# Substitutions in a minibinder against RNase P component 2

The target is RNase P component 2 from *Thermofilum pendens*.

Target sequence: MLRGFTLRSKRRYVLLEYTGEGEASAEEVLSKVRLLVAKLFGLVGLADVNPDLVYSWGGKVFVVAVRREGLEKLLASLVLDRSYSMKILSVTGSLRRAKKLIASMRK

Starting binder: DDEEDELKELAKEAAKSGDPDSPKFKKAPFKFVKIIRKNIKDDDDDDDEEPVVELVHRFAEYLDKAQEEVEELRKEEERE

Modelled complex:
């Protein structure tokens, strides 16, 4: 609840596709995302990003919520580190929009 | 434009460093973050950030091309 105390913070929702073999779990994706950010921007950068895995579909598509102030660090980390098979699909301002985009992909 | 040229040069620098711990590579994340931030909306709107995703994809393409060029130069040196 301390996070709610800073009511000025907005979140962004980053849609990711796992492009490697098989399927990934939400815990694996979140752990890797945290590792990638900390590698390039340290623990301070990780706190700025504050990533949270909030939705997943089929072990292939994931939604990571981040603080707006840290969005650019997450995006840079994913592109500059080529060791994990993830593609940025979209960035939305709400989880509802993210889920809508994923639903349209299932058609 | 000037931002697109900056992205291309940054991708070349990142590809040439090759070592995440090198001074040049350590600067690349901060330079890239500055470019990305210019393209993120500052309002409270819930709109998608489509321009920033497009920018990131273009950088990934530039980085791929720059890395291919570095690999080609390495292969040429090995042929002697």

All structures and all effects of sequence changes described here are computed predictions, not measurements.

## Step 1: P29W+D45Q+D46K+V52F

Does P29W+D45Q+D46K+V52F bring stronger binding than the starting design's? No, predicted binding weakens sharply. In binder helix 2, Trp29 meets target Ala76 and Val79 but abandons Leu40 and Phe41, which proline covered. Phe52 adds contacts from helix 3, while in the intervening loop Lys46 bonds through its backbone and Gln45 stays unengaged. The two large rings may disturb the fit. Only improvements carry forward, so the start remains the running best.

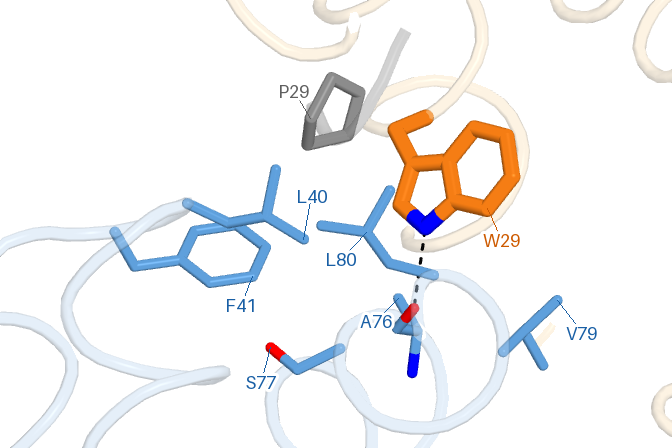
P29W near target Leu40, Phe41 and Ala76, with the old side chain gray, the new orange and target residues blue. Here and below, any dashes link polar atoms that lie close in one sampled model; the text counts only contacts that most of the models share.

## Step 2: I40L+D48R

Which direction does binding move with I40L+D48R? Nowhere; the prediction stays about flat. In the binder loop, Leu40 shifts from target Leu71 to Glu72, and Arg48 loses the salt bridge to target Arg97, suggesting that bridge is dispensable.

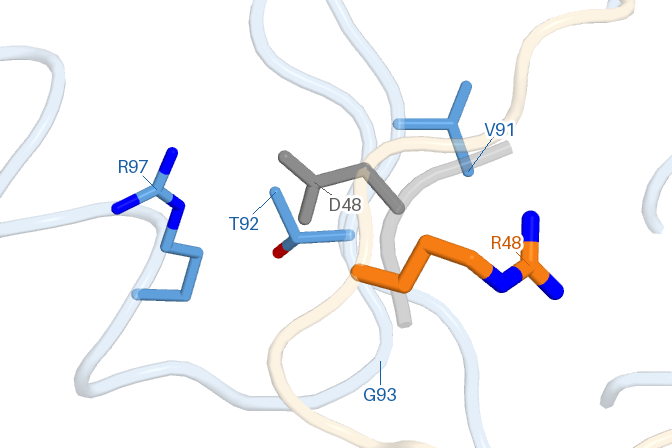
D48R beside target Val91, Thr92 and Arg97.

## Step 3: I36Y+D43E

Consider I36Y+D43E. Does it raise, lower or preserve binding? It lowers it in the model. On helix 2, Tyr36 loses isoleucine's contacts with target Leu75 and Ala76, perhaps because its ring fits that nonpolar patch poorly. Loop position 43 has little contact either way.

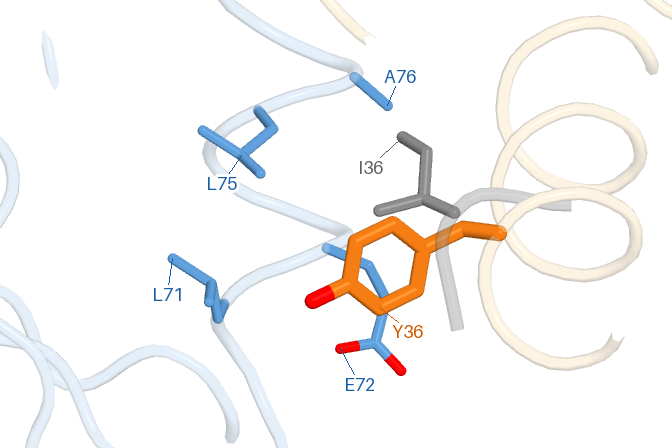
I36Y beside target Glu72, Leu75 and Ala76.

## Step 4: F32Y+D45E+D47Y+D48A

With F32Y+D45E+D47Y+D48A, is binding tightened or loosened? Greatly loosened, by the look of the prediction. Tyr32 on helix 2 loses target Leu80. In the loop, Ala48 cannot pair with target Arg97, Tyr47 settles against target Arg12 and Leu71, and Glu45 stays free. Tyr47 may displace binder Ile40, which leaves Leu71.

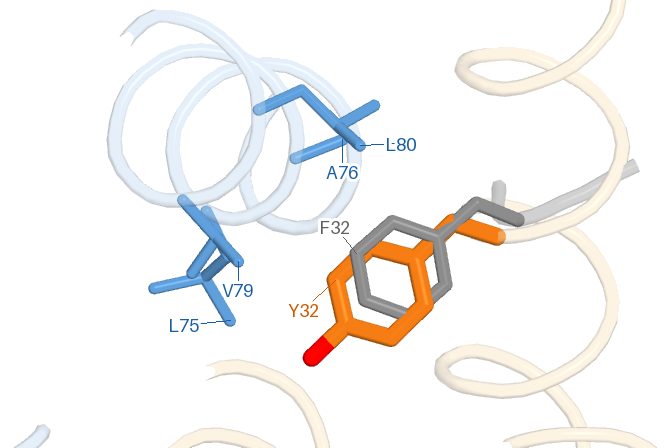
F32Y beside target Ala76, Val79 and Leu80.

## Step 5: I40V+V53H

Does I40V+V53H bring stronger binding than the running best's? No, predicted binding weakens. The loop's shorter Val40 misses target Leu71, and His53 on helix 3 loses Ile88 and Val91 on the target strand. Reduced nonpolar packing is a plausible cause.

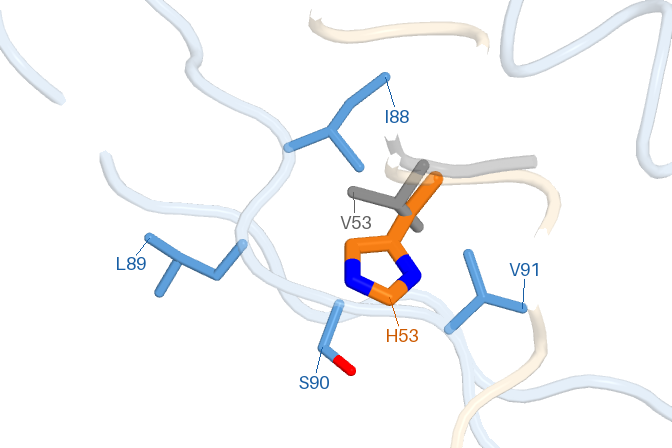
V53H beside target Ile88, Ser90 and Val91.

## Step 6: P29M+V33I+H57R+L63Y

Which direction does binding move with P29M+V33I+H57R+L63Y? Upward in the prediction, making this the running best. On helix 2, Met29 keeps target Leu40 and trades Phe41 and Leu80 for Ala76, while Ile33 retains valine's partners. On helix 3, Arg57 still bonds to target Ile88's backbone, and Tyr63 only grazes the surface. These contacts do not clearly explain the gain.

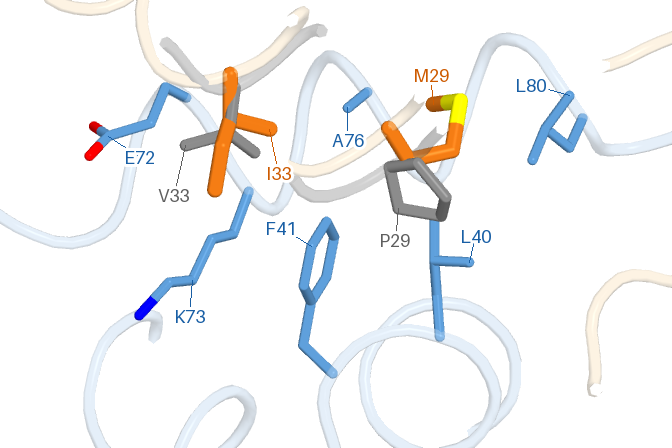
V33I and P29M near target Leu40, Phe41 and Ala76.

## Step 7: R37D+V53I

Consider R37D+V53I. Does it raise, lower or preserve binding? It roughly preserves modelled binding. Asp37 on helix 2 faces like-charged target Glu72, formerly a salt-bridge partner, but a new bridge to target Arg68 may compensate. Binder Ile53 keeps valine's strand contacts.

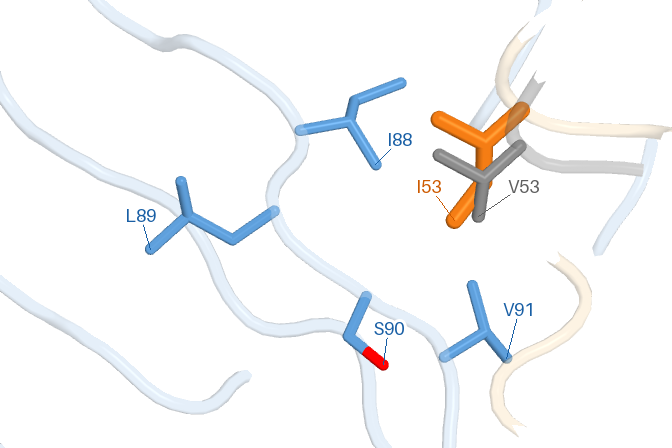
V53I beside target Ile88, Ser90 and Val91.

## Step 8: I33N+I40K

With I33N+I40K, is binding tightened or loosened? Seemingly neither, as computed. Binder Asn33 still touches target Phe41 and hydrogen-bonds to target Lys73's backbone. The loop's Lys40 pairs with target Glu72 but approaches positive Arg68, so the effects may cancel.

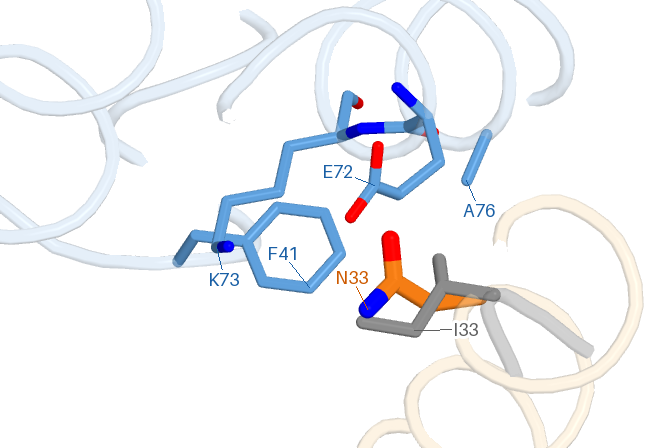
I33N beside target Phe41, Glu72 and Lys73.

## Step 9: R37K+I40T+D44E+E49L

Does R37K+I40T+D44E+E49L strengthen binding? No, it is predicted to weaken. Binder Lys37 and Leu49 lose salt bridges to target Glu72 and Arg12, respectively. The loop's Thr40 leaves target Leu71, and binder Glu44 is unengaged. Any of these losses could contribute.

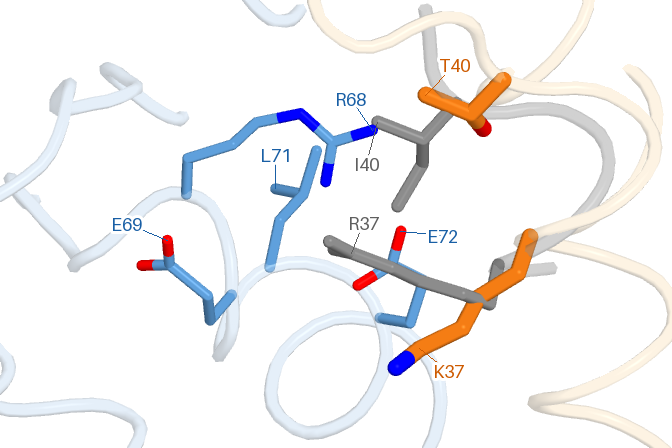
R37K and I40T near target Arg68, Leu71 and Glu72.

## Step 10: D42T+R57E

Which direction does binding move with D42T+R57E? Nowhere much, the model says. The loop's Thr42 drops a backbone bond to target Arg68. Binder Glu57 still bonds to target Ile88's backbone, suggesting charge matters little there.

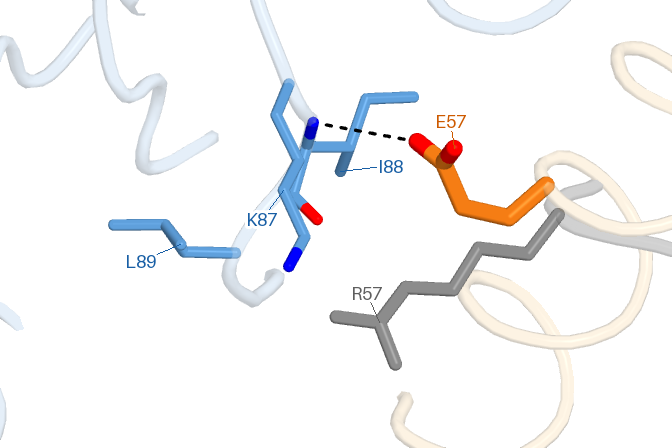
R57E beside target Lys87, Ile88 and Leu89.

## Step 11: D44Q+Y63V

Consider D44Q+Y63V. Does it raise, lower or preserve binding? It lowers predicted binding. The loop's Gln44 no longer brushes target Lys10, and small Val63 on helix 3 falls short of target Leu80 and Arg82. Such faint contacts leave the cause uncertain.

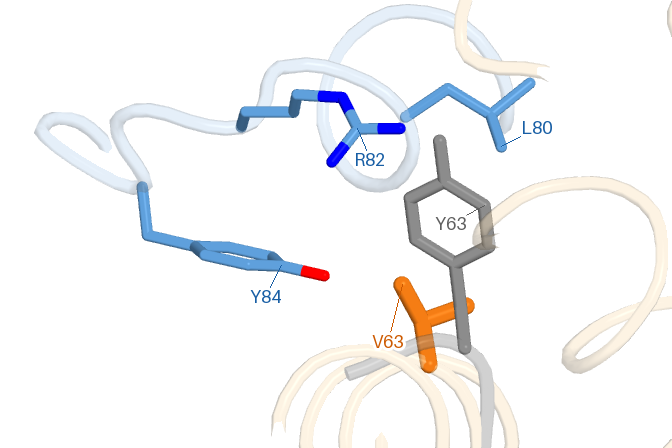
Y63V near target Leu80, Arg82 and Tyr84.

## Step 12: M29R+I33V+D42A+Y63L

With M29R+I33V+D42A+Y63L, is binding tightened or loosened? Apparently neither, in the prediction. Binder Arg29 lies against target Leu40, Phe41 and Leu80, its long stem perhaps standing in for methionine. Val33 retains target Phe41, Leu63 meets target Leu80, and Ala42 keeps the backbone bond to target Arg68.

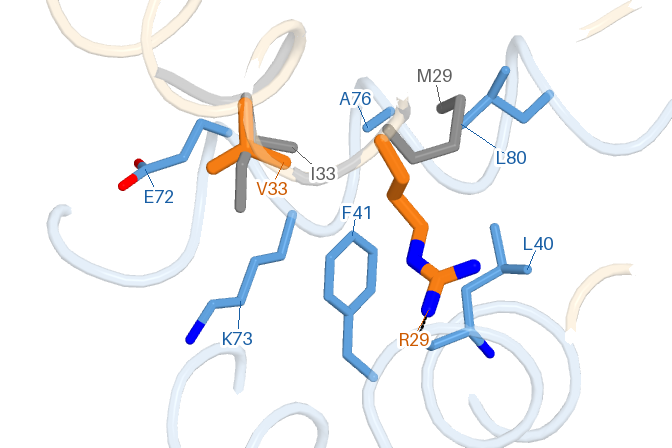
I33V and M29R near target Leu40, Phe41 and Leu80.

## Step 13: R37Q+F59G

Does R37Q+F59G bring stronger binding? No, modelled binding weakens. The binder's neutral Gln37 cannot form the salt bridge to target Glu72. Gly59 removes the ring resting on target Val79, and its flexibility may also destabilize helix 3.

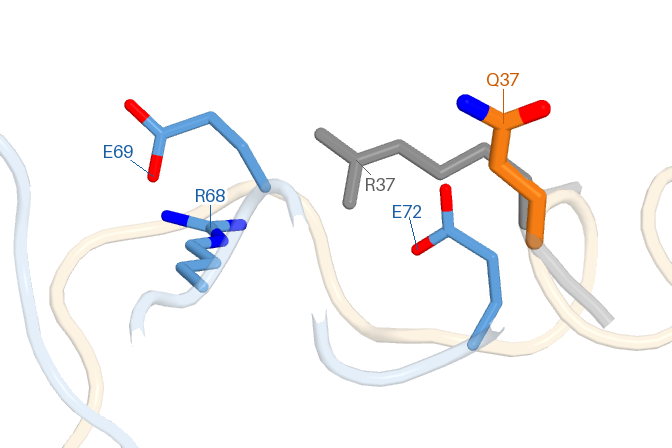
R37Q beside target Arg68 and Glu72.

## Step 14: F25W+D43W+D48W+E49M

Which direction does binding move with F25W+D43W+D48W+E49M? Steeply downward, as predicted by the model. Trp25 on helix 2 keeps phenylalanine's partners, and the loop tryptophans add packing around target Val91. However, binder positions 48 and 49 lose their bridges to target Arg97 and Arg12. Bulk seems a poor replacement for acids beside these arginines.

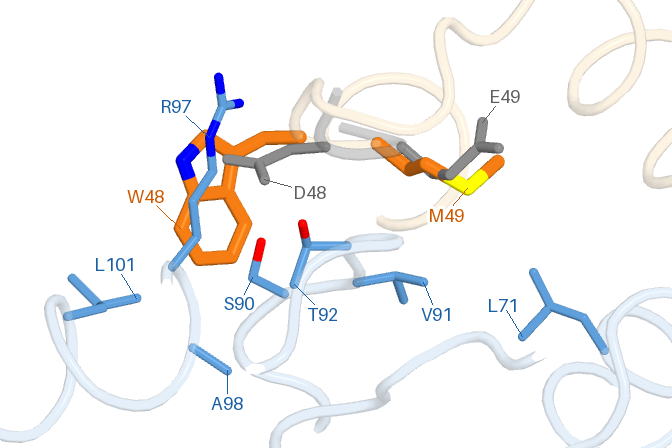
D48W and E49M near target Val91, Arg97 and Leu101.

## Step 15: F25Y+A60D

Consider F25Y+A60D. Does it raise, lower or preserve binding? It raises predicted binding and becomes the running best. On helix 3, Asp60 exchanges alanine's contact with target Val79 for a salt bridge and backbone hydrogen bond to target Arg82. Binder Tyr25 keeps target Leu80 but loses Leu40. The charge pair may explain the gain, though neither substitution is tested alone.

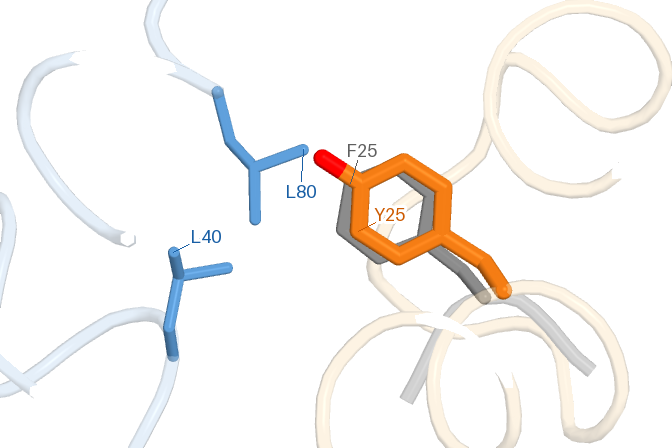
F25Y beside target Leu40 and Leu80.

## Step 16: I36L+K41D

With I36L+K41D, is binding tightened or loosened? Loosened, judging by the model. The loop's Asp41 gains a backbone bond to target Arg12, but binder Leu36 loses target Leu75 and Ala76. Leucine matches isoleucine in size, so shape probably matters here.

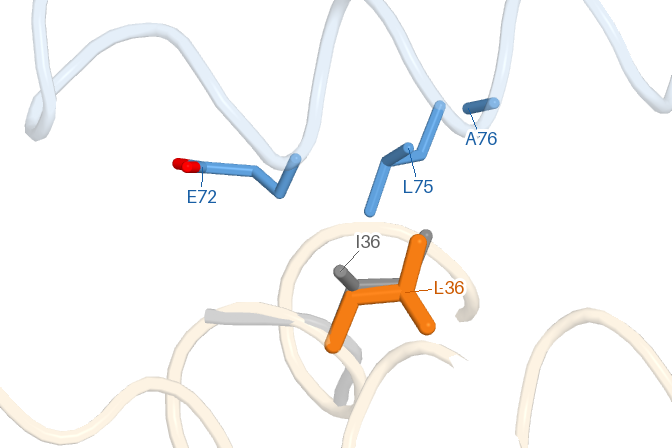
I36L beside target Glu72, Leu75 and Ala76.

## Step 17: P20D+F30L+K41H+D64F

Does P20D+F30L+K41H+D64F strengthen binding? No, computed binding weakens. Loop residue Asp20 leaves target Lys39, and Leu30 on helix 2 leaves target Phe41. On helix 3, Phe64 forfeits polar bonds to target Arg82 and Tyr84. Binder His41's new backbone bond to target Arg12 apparently cannot compensate.

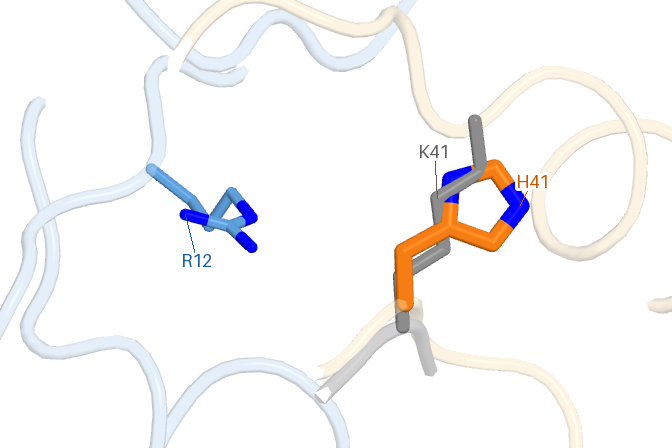
K41H beside target Arg12.

## Step 18: F30H+I36A+D43E+E49A

Which direction does binding move with F30H+I36A+D43E+E49A? Far downward in the prediction. Binder His30 loses target Phe41, Ala36 loses target Leu75 and Ala76, and Ala49 gives up bonds to target Arg12 and Val91. Binder Glu43's backbone bond switches from target Arg68 to Arg12. The losses probably accumulate.

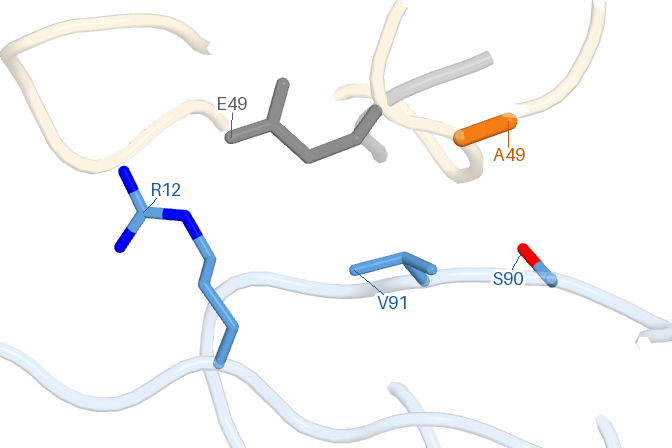
E49A beside target Arg12, Ser90 and Val91.

## What this target wants

The best design combines P29M+V33I+H57R+L63Y with F25Y+A60D.

Final sequence: DDEEDELKELAKEAAKSGDPDSPKYKKAMFKFIKIIRKNIKDDDDDDDEEPVVELVRRFDEYYDKAQEEVEELRKEEERE

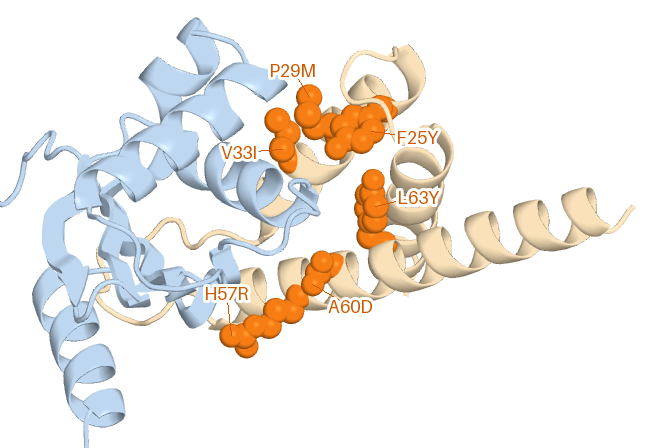
The final complex, with the target pale blue, the binder pale orange and side chains changed from the start as orange spheres.

The predictions favor nonpolar helix faces covering target Leu40, Phe41, Leu75, Ala76, Val79 and Leu80. Binder position 36 appears to need isoleucine, since tyrosine, leucine and alanine all shed contacts in losing steps. Phenylalanines at 30 and 59, valine or isoleucine at 53, and larger side chains at 40 and 63 also look preferable. Positions 33 and 57 seem more tolerant.

Around this core, the predictions favor acids facing target arginines: binder Glu49 at Arg12, and binder Asp60 and Asp64 at Arg82. They disfavor loading the acidic loop with aromatics, placing large rings at 29 and 52 together, and shortening side chains that pack against the target. Because every step combines substitutions, each positional preference remains an inference.